# Fitting a helical minibinder to a charged, partly oily surface

The site on UPF0102 protein GGD90_003237, from Pseudomonadota, poses a mixed chemical problem. One helix interleaves oily side chains with arginines and histidines, then runs into a loop with exposed backbone. A binder has to cover the nonpolar surface without leaving polar groups stranded.

The target sequence: MSGKDTTQRPAGAAPGSAPDPRHASGRQAEELAARYLVARGLQLLERNFRCRGGEIDLVCRDGACTVFVEVRLRRHPGFGGAAASIGHGKQRRVILAARHWLARHGSFDADCRFDCILLDGLDTTHIEWLRNAFSSD

The starting 92-residue minibinder: MDEKELRKYLEKNKVIEQVEDLKQRQDFKFVRKLIKKKKEKGEKATDEDVDKIQDKVEEIEKEALKEVDPDNPEEFLEVLKEELEEYGKELQ

Structure prediction before any mutation:
Amino acid sequence: MSGKDTTQRPAGAAPGSAPDPRHASGRQAEELAARYLVARGLQLLERNFRCRGGEIDLVCRDGACTVFVEVRLRRHPGFGGAAASIGHGKQRRVILAARHWLARHGSFDADCRFDCILLDGLDTTHIEWLRNAFSSD
Amino acid sequence: MDEKELRKYLEKNKVIEQVEDLKQRQDFKFVRKLIKKKKEKGEKATDEDVDKIQDKVEEIEKEALKEVDPDNPEEFLEVLKEELEEYGKELQ
Repeated sequence: MSGKDTTQRPAGAAPGSAPDPRHASGRQAEELAARYLVARGLQLLERNFRCRGGEIDLVCRDGACTVFVEVRLRRHPGFGGAAASIGHGKQRRVILAARHWLARHGSFDADCRFDCILLDGLDTTHIEWLRNAFSSD
Repeated sequence: MDEKELRKYLEKNKVIEQVEDLKQRQDFKFVRKLIKKKKEKGEKATDEDVDKIQDKVEEIEKEALKEVDPDNPEEFLEVLKEELEEYGKELQ
């Protein structure tokens, strides 16, 4: 067997490592969003759910409602307004992943919604929670 | 019509967002019906089951496009809606 390692970036392969500050920033943003939502009464069910063709940053429960959450770290506070528009392609990938999550958890009759958490940098004083930021309906 | 030609048709007629919205609404309902039916049988839906629903929705879209005048996108949307609803009834 050849000794050649087929990984493209061996420095980034270590588990639990944060070799790229942008990856550490993304995980930190998701952690801040999760804590923000939990402090406001939501139950965190799962982080970083992935399936073929889609992913969801956070899955939460708000009472009887399953909440699928997209976390966005904004470069400029207030720029582009509240929507700062989750593009239709990203919305479709989150909705696709939600279908798989519901199937794996046998959830057929719970209400669902799609929320967005917008962070202005990693500073917790500027967090915006957009309920029903987009819809599968 | 192949997928590339289908996409060109939809973009030319500015209906892509309407088609995708319709497909997403129906697909979400279909997945919920599948989960319920599986659970009533004591089974669990799988990723493959969900993928098959998505594939079927795409197949229905392609077949609906064959049935309509390419210059009448409103007819395409109506046929697509009717065929998706019929498939939804089969899932019951």

Every structure and binding verdict here comes from computation, not measurement. Each variant makes one or more swaps in the template, meaning the best binder so far. Residues belong to the binder unless marked as the target's.

## Helix 2 along the target's helix and loop

Q: How would you describe the impact of p.Glu17Arg and p.Ile35Arg on binding?

A: Strongly negative, by prediction. In the template, Glu17 hydrogen-bonds to target His88, while Ile35 nestles against target Leu102, Ala103 and the loop through Phe108. The variant has no reliable placement, perhaps because arginine brings charge into that largely nonpolar patch.

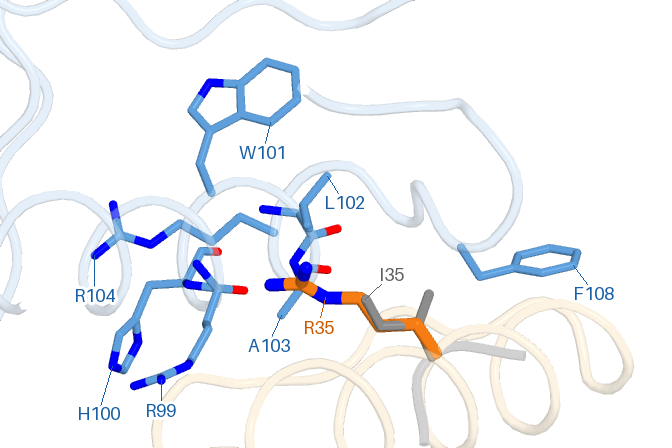
The p.Ile35Arg swap, overlaid on the template's pose near target Leu102, Ala103 and Phe108, with the old side chain gray, the new one orange and target residues blue. Each close-up shows one of several predicted models, with close polar atoms joined by dashes; the text goes by what most predictions agree on, which may be fewer bonds.

Q: Is p.Gln24Phe with p.Ile35Arg affinity-enhancing, affinity-reducing or neutral?

A: Sharply affinity-reducing, as modelled. Gln24 only grazes target Arg92, Ile95, Arg99 and Ser136, and the variant finds no convincing fit. Arg35 again comes under suspicion, though the bulky Phe24 could contribute.

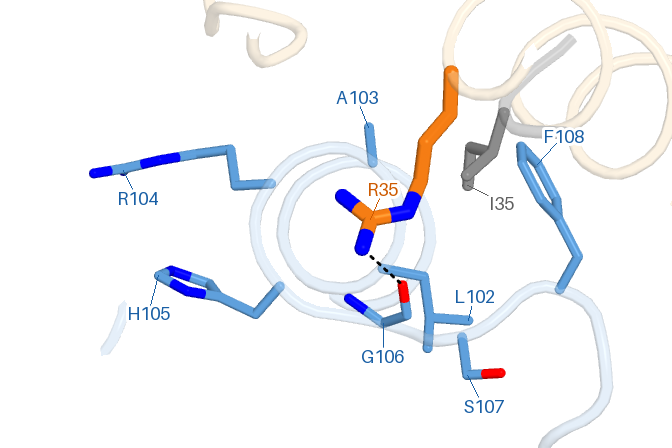
The p.Ile35Arg swap beside target Leu102, Ala103 and Gly106 to Phe108.

Q: Do p.Gln24Phe, p.Arg25Glu and p.Arg32Ile reduce affinity?

A: Yes, predicted affinity falls steeply. Arg25 lies against target Asp137, which glutamate might repel. Arg32 hydrogen-bonds to the backbone of target Phe108 and Ala110, something an isoleucine side chain cannot do. No dependable complex emerges to separate these possibilities.

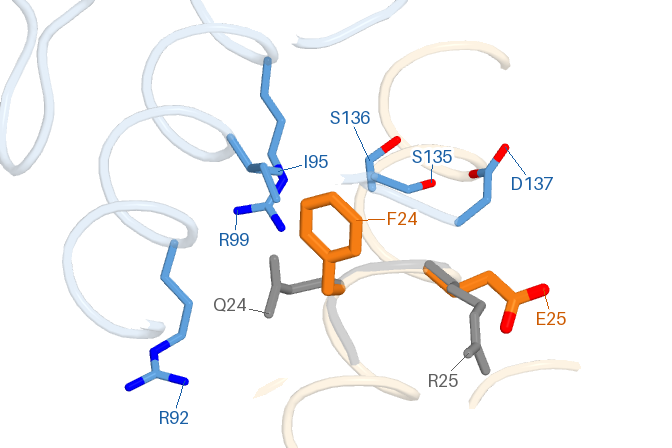
The p.Gln24Phe and p.Arg25Glu swaps, overlaid on the template's pose near target Ile95, Arg99 and Asp137.

Q: Could p.Arg32Lys and p.Lys39Arg weaken the interaction?

A: Yes, a large weakening is expected. Arg32 and Lys39 both rest on target Phe108, and Lys39 hydrogen-bonds to the backbone of target Gly106. The swaps preserve charge, yet the placement becomes uncertain, suggesting that shape and reach matter along this loop.

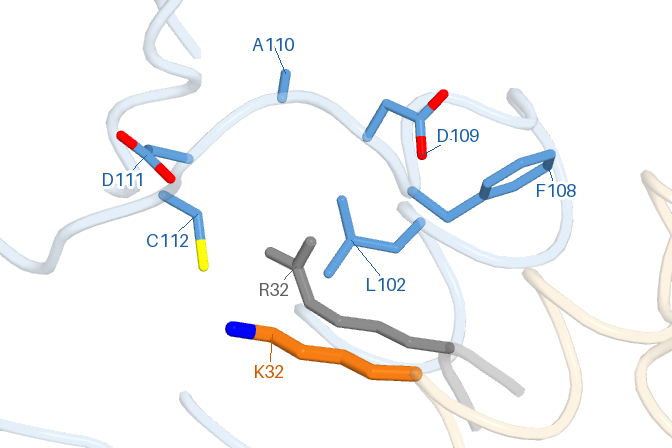
The p.Arg32Lys swap near target Phe108 and Ala110.

Q: Any binding benefit from p.Glu17Phe, p.Glu20Asp and p.Arg32Met?

A: None; they are a major predicted liability, with no clear binding arrangement. The side chains of Phe17 and Met32 cannot reproduce the hydrogen bonds to target His88 and the target loop. Glu20 merely brushes target Arg92, so shortening it may matter less.

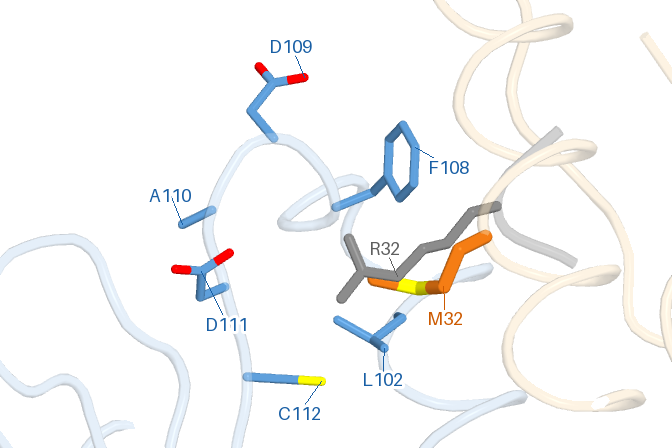
The p.Arg32Met swap beside target Phe108 to Cys112.

Q: What is the impact of p.Glu17Ser, p.Arg25Tyr and p.Ile35Gln?

A: Very negative, the prediction says, and the fit is unresolved. Serine may fall short of target His88, tyrosine removes a positive charge beside target Asp137, and glutamine brings a polar amide to oily target Leu102. Any of these could be responsible.

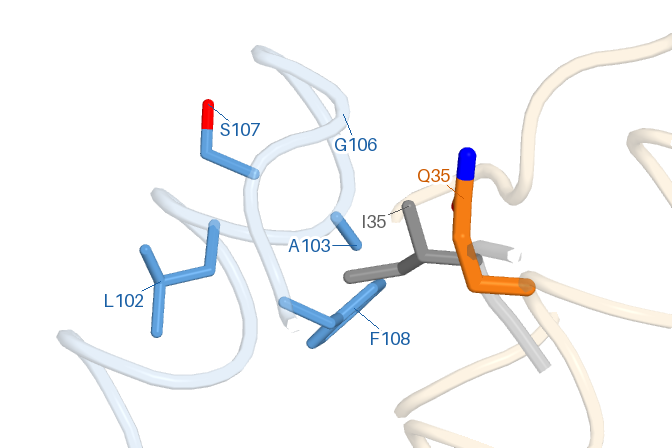
The p.Ile35Gln swap near target Leu102, Ala103 and Phe108.

## Helix 4, the middle of helix 2 and the helix 3 edge

Q: How would you categorise p.Glu83Lys?

A: Affinity-reducing, as computed. Position 83 sits on helix 4, where neither glutamate nor lysine keeps contact with the target. The contacts do not explain the loss, and the starting design remains the template.

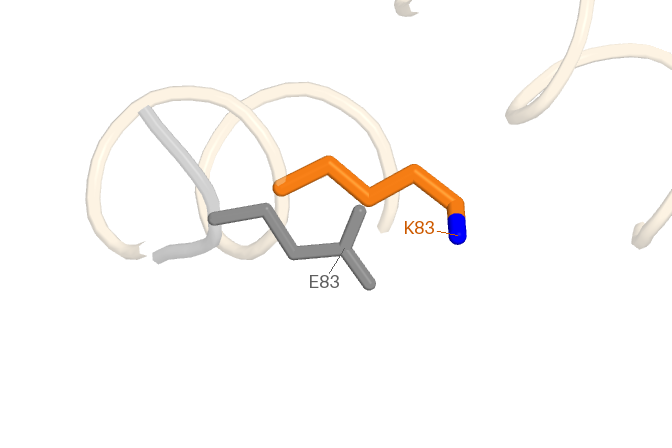
The p.Glu83Lys swap, with no target residue close enough to draw.

Q: Do p.Glu17Asp, p.Phe28Met and p.Arg32Lys reduce affinity?

A: No, they raise predicted affinity, and this variant becomes the template. Phe28 touches target Ile95, Ala98, Arg99, Leu102, Cys112, Phe114 and Ser136; Met28 keeps only target Arg99 and Leu102. Asp17 loses the hydrogen bond to target His88, and Lys32 leans on target Phe108 without arginine's backbone bonds.

These sparser contacts do not explain the gain. Flexible methionine might let the helix settle more comfortably, but no single swap can take the credit.

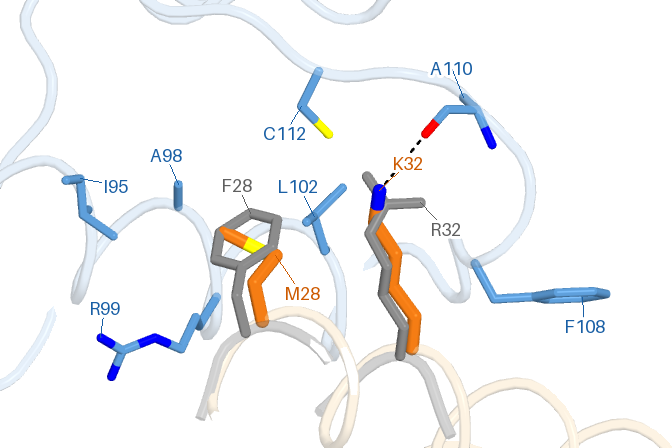
The p.Phe28Met and p.Arg32Lys swaps among target Arg99, Leu102 and Phe108.

Q: Could p.Ala45His, p.Val50Thr and p.Gln54Asp weaken the interaction?

A: Yes, the model suggests a severe weakening and offers no firm placement. Ala45, in the loop before helix 3, sits against target Ala103, where histidine may be too large. On helix 3, Val50 meets target His100 and Gln54 skims target Leu96 and Arg99. Threonine's hydroxyl and aspartate's charge could be costly to shield from water there.

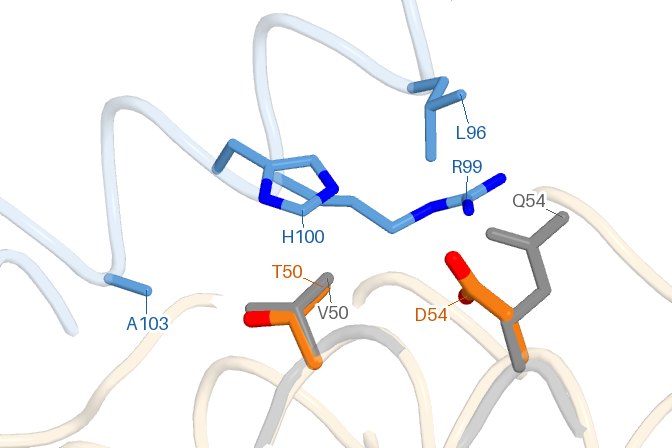
The p.Val50Thr and p.Gln54Asp swaps, overlaid on the template's pose near target Leu96, Arg99 and His100.

## Outside the contact face

Q: Any binding benefit from p.Gln18Glu with p.Glu83Lys?

A: Yes, a predicted benefit, and both enter the template. Neither position 18, on helix 2, nor position 83 touches the target consistently, before or after. Lys83 is unfavorable alone in the starting design, so Glu18 or the changed template presumably makes the difference. The contacts cannot say how.

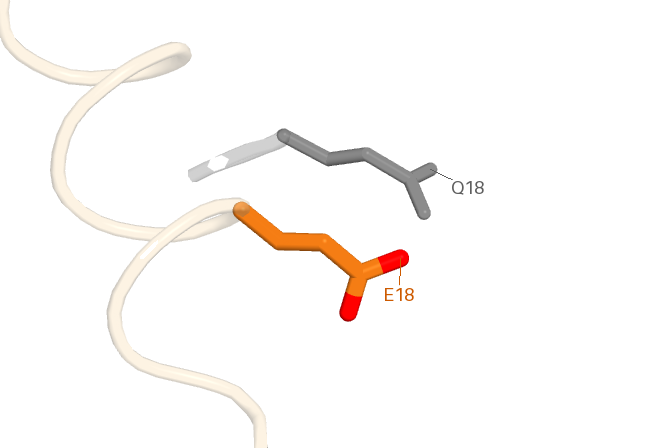
The p.Gln18Glu swap, with no target residue within drawing range.

Q: How would you describe the impact of p.Gln26Met?

A: Positive, by prediction, so Met26 joins the template. Neither side chain at this helix 2 position holds a target contact, but nearby Met28 now also reaches target Ser136. Methionine is comfortable in helices and may act indirectly by adjusting the binder's own packing.

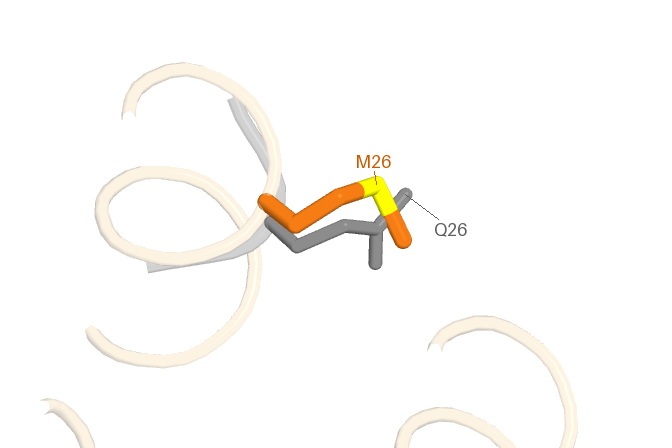
The p.Gln26Met swap, with no target residue near enough to show.

## Across the face of helices 2 and 3

Q: Are p.Lys32Tyr, p.Lys44Glu and p.Asp47Tyr together enhancing, reducing or neutral?

A: Heavily affinity-reducing in the model, with no trustworthy fit. Asp47 hydrogen-bonds to target His100 and forms a salt bridge with target Arg104, a charge pairing that tyrosine cannot supply. That is a plausible cause, although Lys32 now rests on target Ala110 and the loop residue Lys44 grazes target Arg104.

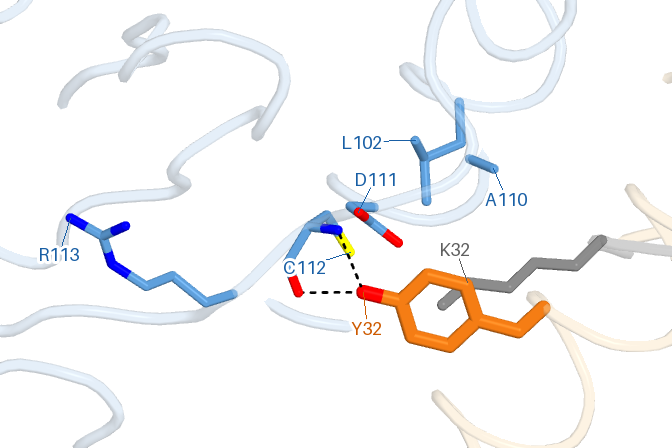
The p.Lys32Tyr swap near target Leu102, Ala110 and Cys112.

Q: Do p.Lys32Tyr, p.Lys39Trp and p.Ala45Asp reduce affinity?

A: Yes, computed affinity drops greatly, and the binder's position is unclear. Lys39 hydrogen-bonds to the backbone of target Ser107 in this template. Rigid rings may fit the target loop less well than flexible lysines, while Asp45 would put charge against the methyl group of target Ala103.

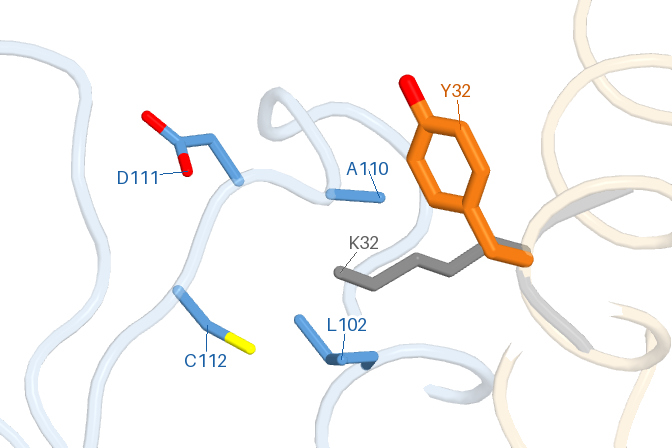
The p.Lys32Tyr swap, overlaid on the template's pose beside target Ala110 to Cys112.

Q: Could p.Glu20Arg, p.Lys44Glu and p.Thr46Tyr weaken the interaction?

A: Yes, it is predicted to be much weaker. The original residues only lightly touch target Arg92, Arg104 and Ala103, respectively. Arg20 might repel target Arg92, and Tyr46 might crowd the binder's loop, but without a credible complex these remain guesses.

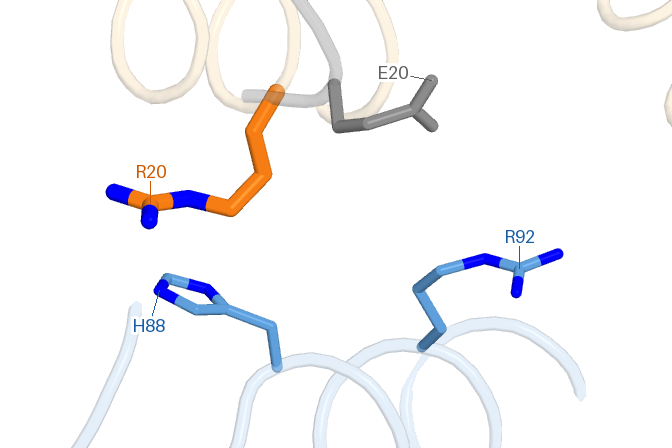
The p.Glu20Arg swap near target His88 and Arg92.

Q: Any binding benefit from p.Met28Phe?

A: None; it is a large predicted liability. Met28 lies against target Arg99, Leu102 and Ser136, and restoring phenylalanine leaves no reliable fit. This isolates position 28 and shows that the template favors methionine. Since the starting design accommodates the ring, the preference probably depends on the other swaps.

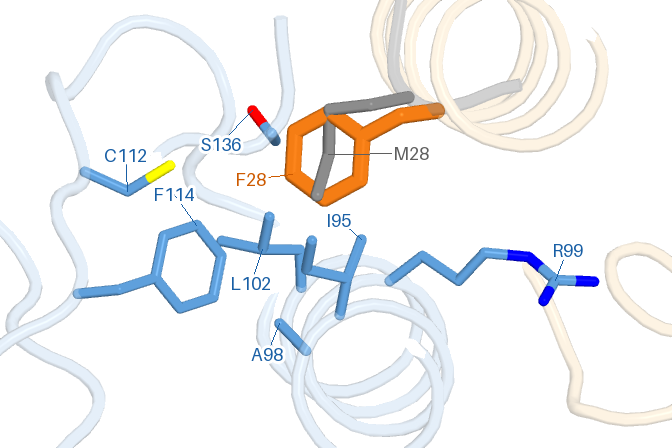
The p.Met28Phe swap among target Ile95, Arg99, Leu102 and Phe114.

Q: What is the impact of p.Gln24Phe, p.Lys37Glu and p.Asp47Glu?

A: Strongly negative, as modelled, with the placement again in doubt. Gln24 now sits against target Arg92 and Ile95, where a ring may not fit. Glu47 keeps the charge, but its extra length could misalign the bonds to target His100 and Arg104. Lys37, on helix 2, has no lasting target contact, though reversing its charge could act indirectly.

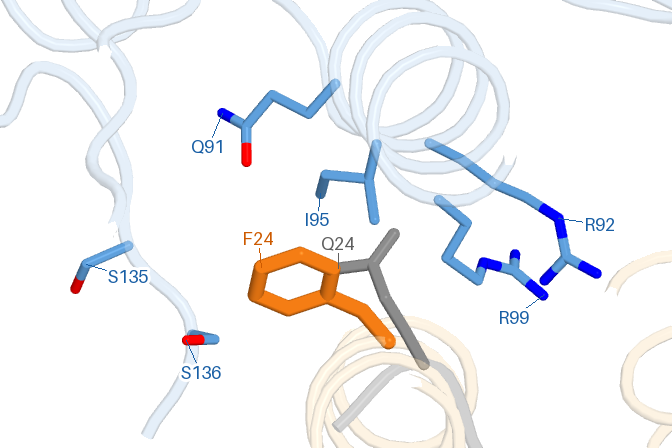
The p.Gln24Phe swap near target Arg92, Ile95 and Arg99.

## The whole interface

The best design carries p.Glu17Asp, p.Gln18Glu, p.Gln26Met, p.Phe28Met, p.Arg32Lys and p.Glu83Lys. Its predicted binding is far better than the starting design's, and its interface is modelled with confidence.

Its sequence: MDEKELRKYLEKNKVIDEVEDLKQRMDMKFVKKLIKKKKEKGEKATDEDVDKIQDKVEEIEKEALKEVDPDNPEEFLEVLKEKLEEYGKELQ

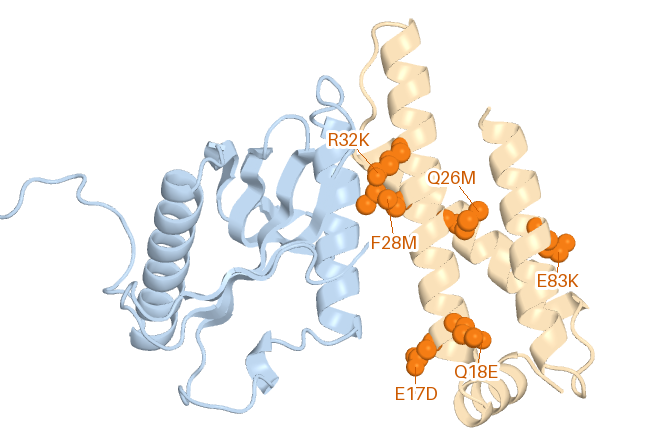
The final complex, with the target pale blue, the binder pale orange and side chains that differ from the start as orange spheres.

The predictions favor a nonpolar center on helix 2: flexible Met28 against target Arg99, Leu102 and Ser136, Val31 along target Arg99, and Ile35 on target Leu102 and Ala103. Small Ala45 and compact Val50 extend this surface over target Ala103, Arg99 and His100.

Around that center, they favor matched polar partners. Asp27 pairs with target Arg99, Asp47 engages target His100 and Arg104, and Asp51 hydrogen-bonds to target His100. Gln24 meets target Arg92 and Ile95, Arg25 lies by target Asp137, and slender Lys32 and Lys39 follow the target loop. Away from the target, Met26 also helps.

The predictions argue against restoring Phe28 in this design. More tentatively, since these swaps come only in groups, they disfavor rings at 24, 32 and 39, polar or charged residues at 35, bulk or charge at 45, and replacing Asp47. Asp27, Val31 and Asp51 are never varied, so the case for keeping them rests on their modelled contacts alone.